Client: How does a nanobody grip a site where prolines, glycines and aromatic rings lie among charged side chains? The target is a DUF985 domain-containing protein from the Terrabacteria group.

Target sequence: MTHEHAAPSERPELAATLDLAPHPEGGWFRETWRSGVEFEPPGYGSPRPSATAIYYLLVPGERSRWHRVRSAELWLWHSGGPLELRLGGAGPRPAQEVDVVLLGPDVDRGERPQAIVPARTWQTAEPLGAEPVLVTCIVSPGFDYADFEMPQ

Starting nanobody: QVQLVESGGGVVQAGGSLRLSCAASGSISSFSVLAWYRQAPGNVRRLVAAINTLTDKTNYEDSVRGRFTISRDNAENTVSLQMNSLKPEDTAIYYCNVFQYSSSTRKWYDSWGQGTQVTVSS

This is the structural model for those sequences.
Amino acid sequence: MTHEHAAPSERPELAATLDLAPHPEGGWFRETWRSGVEFEPPGYGSPRPSATAIYYLLVPGERSRWHRVRSAELWLWHSGGPLELRLGGAGPRPAQEVDVVLLGPDVDRGERPQAIVPARTWQTAEPLGAEPVLVTCIVSPGFDYADFEMPQ
Amino acid sequence: QVQLVESGGGVVQAGGSLRLSCAASGSISSFSVLAWYRQAPGNVRRLVAAINTLTDKTNYEDSVRGRFTISRDNAENTVSLQMNSLKPEDTAIYYCNVFQYSSSTRKWYDSWGQGTQVTVSS
Repeated sequence: MTHEHAAPSERPELAATLDLAPHPEGGWFRETWRSGVEFEPPGYGSPRPSATAIYYLLVPGERSRWHRVRSAELWLWHSGGPLELRLGGAGPRPAQEVDVVLLGPDVDRGERPQAIVPARTWQTAEPLGAEPVLVTCIVSPGFDYADFEMPQ
Repeated sequence: QVQLVESGGGVVQAGGSLRLSCAASGSISSFSVLAWYRQAPGNVRRLVAAINTLTDKTNYEDSVRGRFTISRDNAENTVSLQMNSLKPEDTAIYYCNVFQYSSSTRKWYDSWGQGTQVTVSS
């Protein structure tokens, strides 16, 4: 009887189903794991969990905006179509020439179901096809907003 | 895209306090990240504090955790940053940011204030 699912304030369907929230970089996420093992990584100035993981969803027309994280990040493709991940180097801003990684299941066509973004490397991503793309992103040492940067 | 007007910056002695305020002209979606960023000379803009309007979860940069508090006021359509126990290393330009998803347009909108200077002297 209720029409709550048709209301203008609704999230994209898969984001609602998985209870995902807006991410500062764009798209929809929820932290699914935070390691109970903490340590003091060299040069961080404070403790971090050994790793963190999120569900991350990008619907066609959305993107993970240019950003970087102090730690390395592993992208693990789960469903949808191919996702284009662009790496913009470790300089003060994303480089004009980027490295491109295609995340997806079609290995014979050059897609890979996982990719690693090196520490402090500028990254951006967007769906190439018409389907929502669901991934897991793992950050190690674990994610903290103190490590998160956007270009100026 | 909403317009953001920041206030509350200035010069303060170490150990002092300031409260930054950011007034938004227009609706803020329930699917938003409200944030304060700061930029010291020669550095990139870094997140200081954020609040997620869907979950009400707050997040802070390590160096400000326990000293700074982000809050929002839906009735006044404002986001604030209470800054206590200020240190010279907190000196920076502080920017208000609203990043929001509109379900009606199915688009993301990114709005920034002009920045307000905070200077902490020893």

Consultant: It has to cover the nonpolar surfaces while finding partners for any polar groups it buries. Here the binder's CDR loops mostly meet the target between Glu10 and Trp28, while its framework lies against the target's C-terminal stretch. Numbering is sequential along each chain, with no antibody scheme. All structures and outcomes here are computed predictions, not assay measurements.

Client: Would swapping the starting design for the Asn52Thr variant improve our hit?

Consultant: No, it is a large predicted setback. In CDR2, Asn52 hydrogen-bonds to the backbone of target Pro22, and with threonine the binder has no reliable placement. Threonine is polar too, but shorter and branched, so it may not reach that backbone.

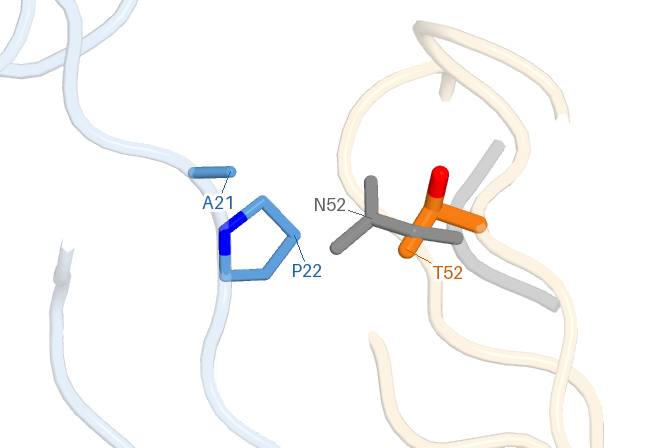
Asn52Thr overlaid on the earlier pose near target Ala21 and Pro22, with the old side chain gray, the new one orange and target residues blue. Dashes in these pictures mark polar contacts in a single prediction; only those that persist from model to model count as bonds in the text.

Client: Would Tyr101Leu be a gain or a loss for binding?

Consultant: A large predicted loss. Tyr101 in CDR3 rests against target Pro12 and Trp28, whereas the leucine variant has no dependable pose. Flat rings stack well on proline and tryptophan, which suggests that hydrophobicity alone is not enough here.

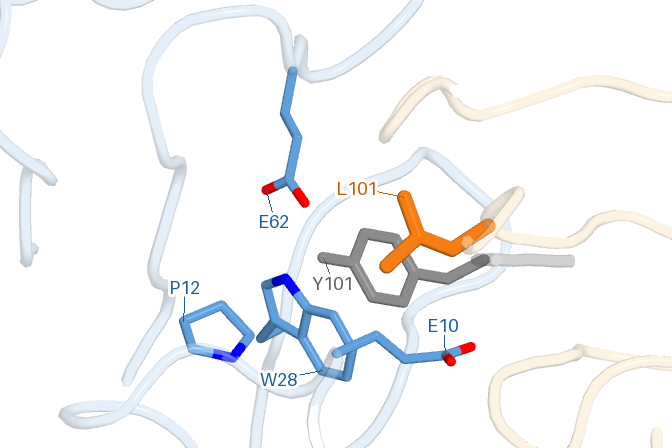
Tyr101Leu beside target Glu10, Pro12, Trp28 and Glu62.

Client: How would Phe31Trp change engagement with the target?

Consultant: It sharply weakens modelled engagement. Phe31 in CDR1 lies against target Glu10, Arg11 and Trp28. With tryptophan the binder's position becomes uncertain, perhaps because the double ring is too bulky for that space.

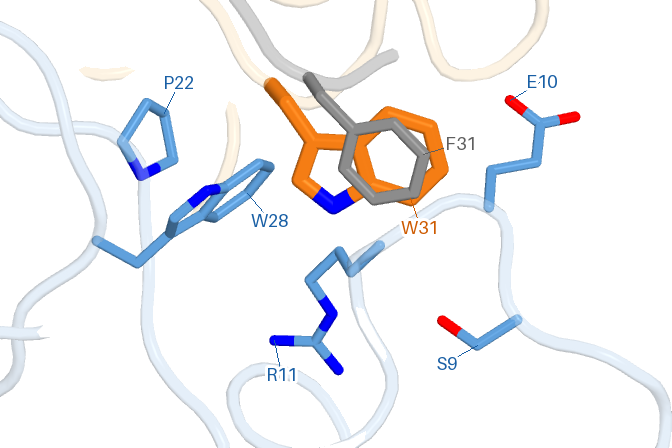
Phe31Trp among target Glu10, Arg11, Pro22 and Trp28.

Client: Should the Tyr101Lys variant bind worse than the starting design?

Consultant: Yes, it is expected to bind far worse. The ring that meets target Pro12 and Trp28 is gone, and no clear arrangement emerges. Lysine could in principle pair with a nearby target glutamate, but a flexible charged chain seems a poor substitute for that flat face.

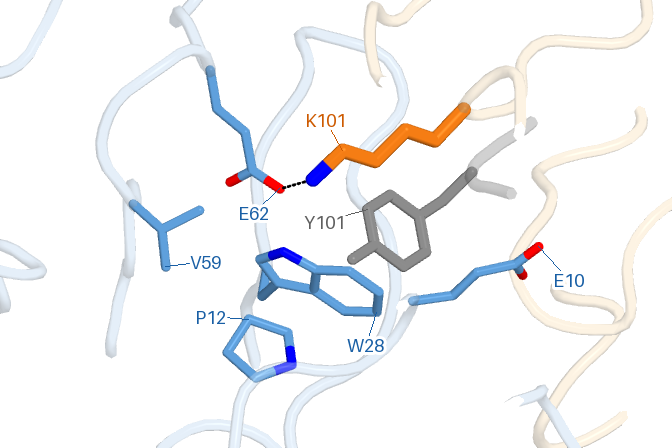
Tyr101Lys with target Glu10, Pro12, Trp28 and Glu62.

Client: Would moving to Thr55Asn + Phe99Tyr improve our hit?

Consultant: Yes, it is a predicted improvement, and the pair becomes the current lead. Position 55 in CDR2 only grazes target Ala21, before and after. In CDR3, Phe99 touches target Pro24, Gly26 and Arg65, and tyrosine keeps the Gly26 and Arg65 contacts. In the framework, Tyr37 now meets target Met150, and Arg45 forms a backbone-to-backbone hydrogen bond with that methionine. A ring bearing a hydroxyl may suit the polar surroundings of an arginine, but the mutations arrive together, so neither can take the credit.

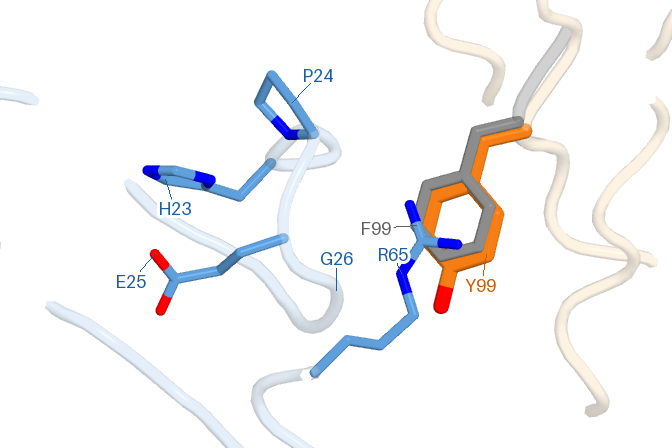
Phe99Tyr near target Pro24, Gly26 and Arg65.

Client: Would adding Leu54Phe be a gain or a loss?

Consultant: A large loss in computed binding. Leu54 in CDR2 sits against target Ala21 and Pro22, and phenylalanine keeps both while also reaching target Arg11. The contacts do not explain the drop, though they show that touching more need not mean fitting better.

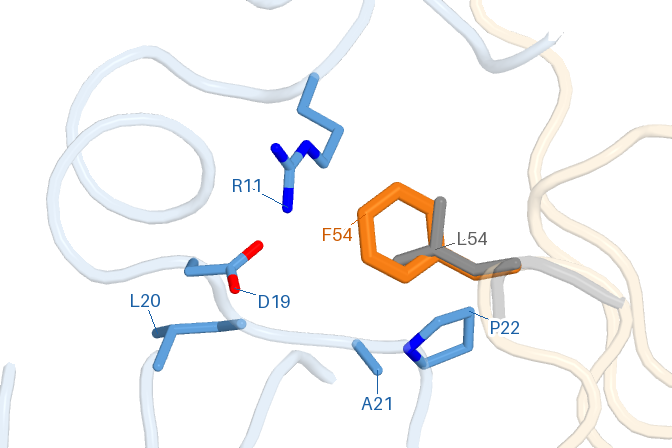
Leu54Phe beside target Arg11, Ala21 and Pro22.

Client: What would Tyr101Ser do to engagement?

Consultant: It greatly weakens predicted engagement, leaving no trustworthy pose. Serine retains a hydroxyl but lacks the ring that covers target Pro12 and Trp28. Together with leucine and lysine, it points to the aromatic surface as the likely requirement.

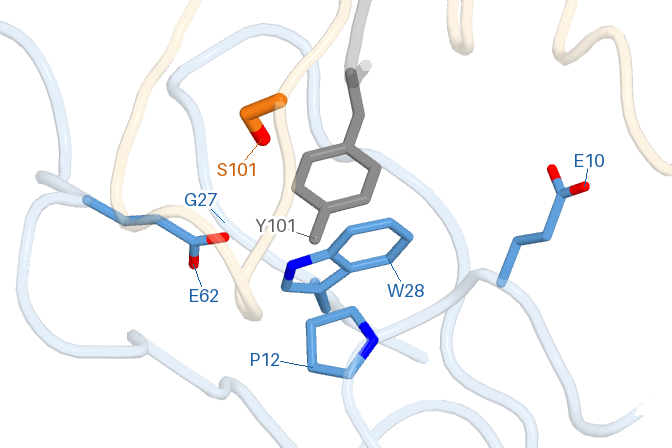
Tyr101Ser overlaid on the earlier pose near target Pro12, Trp28 and Glu62.

Client: In deciding what to keep, should we expect Ser32Ala to bind worse than the current lead?

Consultant: No, predicted binding is about the same, and the lead keeps serine. Either residue at this CDR1 position only brushes target Pro22, so the hydroxyl probably contributes little.

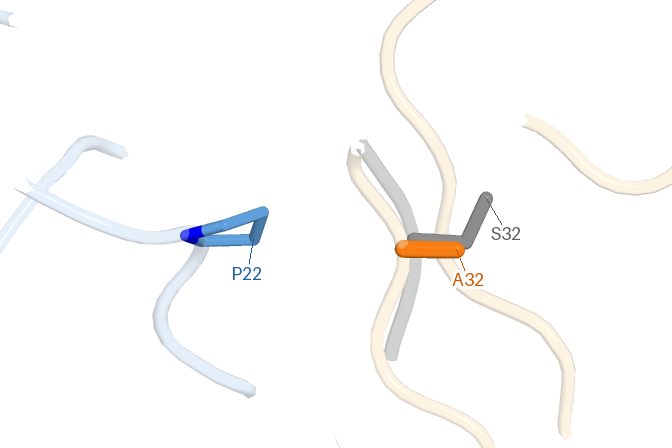
Ser32Ala next to target Pro22.

Client: Would swapping the current lead for Tyr99Gln + Tyr101Ile improve our hit?

Consultant: No, the prediction is a major setback, with no settled placement. The binder gives up one ring against target Gly26 and Arg65 and another against Pro12 and Trp28. Neither replacement offers a comparable flat face. Earlier rounds suggest that losing Tyr101 could be enough, so the cost of Gln99 is unknown.

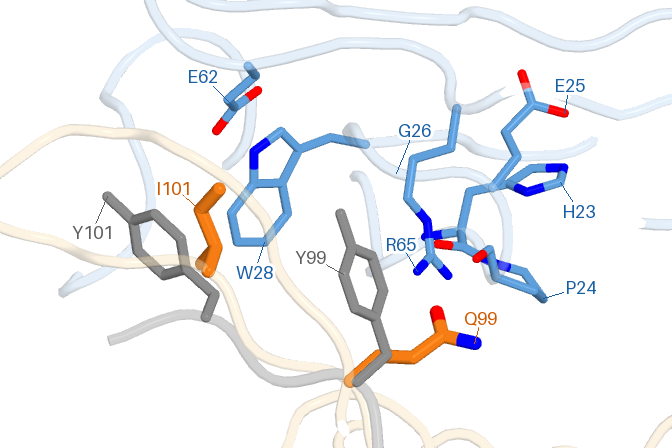
Tyr99Gln + Tyr101Ile overlaid on the earlier pose near target Gly26, Trp28 and Arg65.

Client: Is Val33Phe + Asn52Tyr a gain or a loss?

Consultant: A heavy predicted loss. Val33 in CDR1 nestles against target Pro22 and Pro24, while binder Asn52 bonds to the Pro22 backbone. The variant cannot be placed with confidence. Two large rings may crowd this stretch, and the bonding amide is gone, but this round cannot separate those effects.

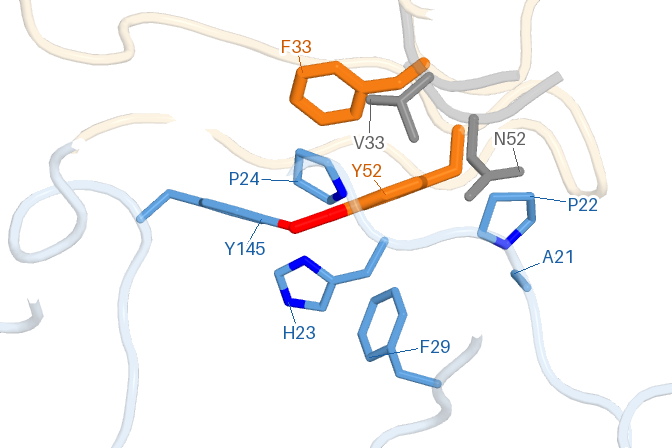
Val33Phe + Asn52Tyr around target Pro22, His23, Pro24 and Tyr145.

Client: How would Asn52Leu + Tyr99Gln change engagement?

Consultant: It weakens computed engagement severely, and the pose is unresolved. Leucine is close to asparagine in size, but its side chain cannot hydrogen-bond to target Pro22. Glutamine removes the ring beside target Gly26 and Arg65. Either could be responsible, although every variant lacking binder Asn52 so far fares badly.

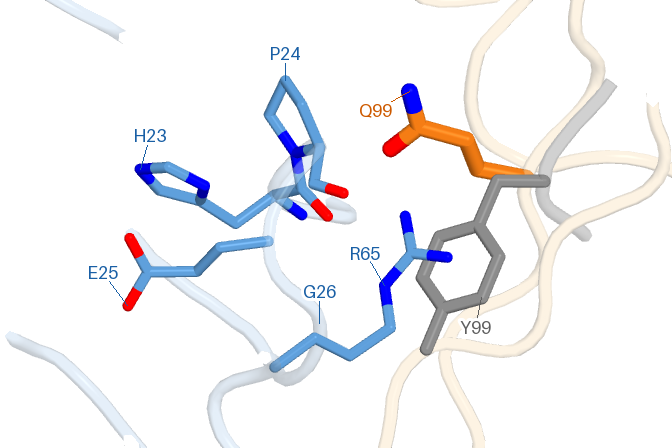
Tyr99Gln overlaid on the earlier pose near target Pro24, Gly26 and Arg65.

Client: Should Ser103Pro bind worse than the current lead?

Consultant: No, it is predicted to bind better and becomes the current lead. Ser103 in CDR3 touches and hydrogen-bonds to target Glu10, and proline keeps the contact without the bond. Elsewhere, binder Val33 gains contact with target His23, while binder Arg46 loses a hydrogen bond to the backbone of target Ala146. Proline restricts the backbone, so it may hold the loop in a shape worth more than those bonds.

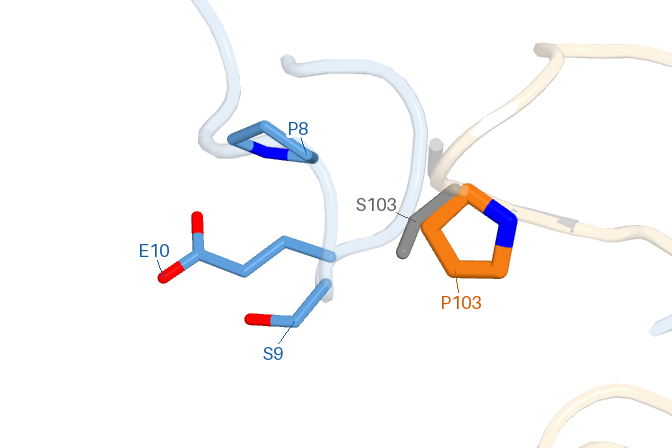
Ser103Pro beside target Pro8, Ser9 and Glu10.

Client: Would trading that lead for Pro103Phe + Ser104Tyr improve our hit?

Consultant: No, it is a large modelled setback. In the lead, Pro103 rests on target Glu10 and Ser104 makes no consistent contact, while the variant has no convincing pose. Losing proline's constraint or adding two bulky rings might disturb CDR3, but neither mutation is isolated.

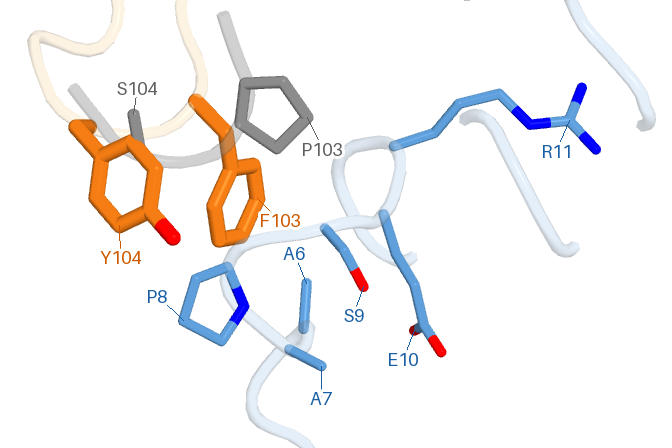
Pro103Phe + Ser104Tyr overlaid on the earlier pose along target Ala6 to Arg11.

Client: Would Phe31Leu be a gain or a loss?

Consultant: Neither, by prediction, so Phe31 stays. Leucine still meets target Arg11 and Trp28, though no longer Glu10. This position apparently accepts a smaller nonpolar side chain, which fits the idea that tryptophan is too big.

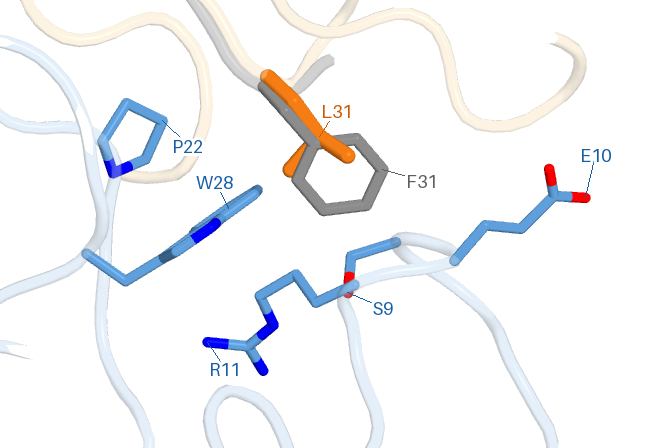
Phe31Leu among target Glu10, Arg11 and Trp28.

Client: How would Asn59Ile affect engagement?

Consultant: It weakens predicted engagement. Both side chains at this CDR2 position touch target Tyr145, but framework contacts fall away. Binder Tyr37 leaves target Phe148, binder Arg45 leaves target Gln152, and binder Leu47 loses its backbone hydrogen bond with Phe148. The branched, nonpolar isoleucine may shift how the target's tail lies against the framework.

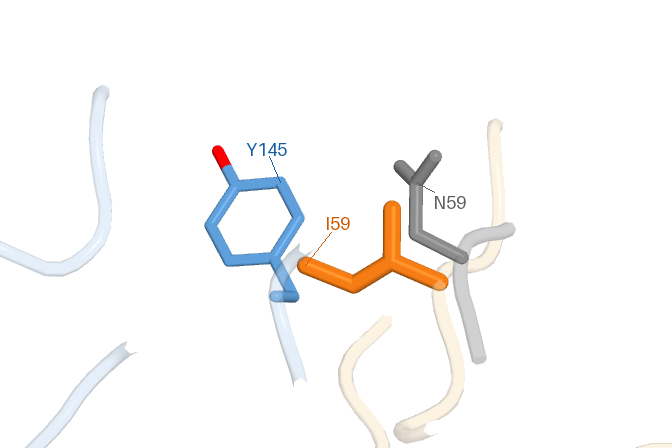
Asn59Ile next to target Tyr145.

Client: Which design comes out best overall?

Consultant: The one carrying Thr55Asn + Phe99Tyr + Ser103Pro. It is predicted to bind far better than the start, with a confidently modelled interface.

Final sequence: QVQLVESGGGVVQAGGSLRLSCAASGSISSFSVLAWYRQAPGNVRRLVAAINTLNDKTNYEDSVRGRFTISRDNAENTVSLQMNSLKPEDTAIYYCNVYQYSPSTRKWYDSWGQGTQVTVSS

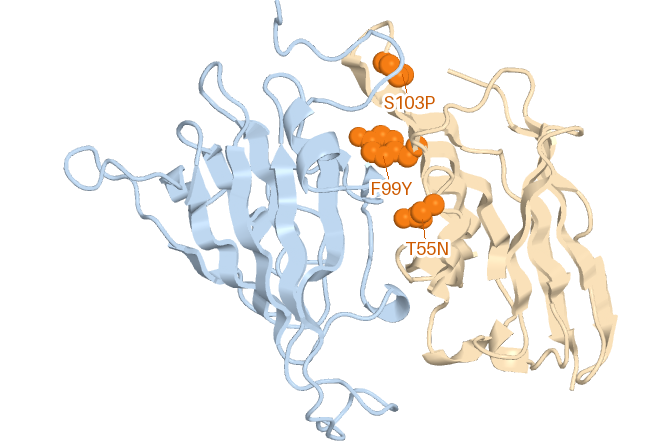
The whole final complex, with the target pale blue, the binder pale orange and the side chains of binder Asn55, Tyr99 and Pro103 as orange spheres.

Client: So what does this target want from a binder?

Consultant: The predictions favor an aromatic ring at binder position 101 against target Pro12 and Trp28, and asparagine at 52 for the target's Pro22 backbone. They favor phenylalanine or leucine at binder position 31, leucine at 54, asparagine at 59 and proline at 103. Tyr99 is supported only together with Asn55.

Other modelled contacts come from positions never varied. Binder Trp108 meets target Pro22, Gly27, Trp28 and Glu62, and binder Asp110 and Arg46 form salt bridges with target Arg65 and Glu149, respectively. Framework Arg45 and Leu47 pair their backbones with the target's tail.

The predictions argue against removing the ring at binder position 101 or the amide at 52, enlarging 31 or 54, and placing pairs of bulky rings at 33 and 52 or at 103 and 104.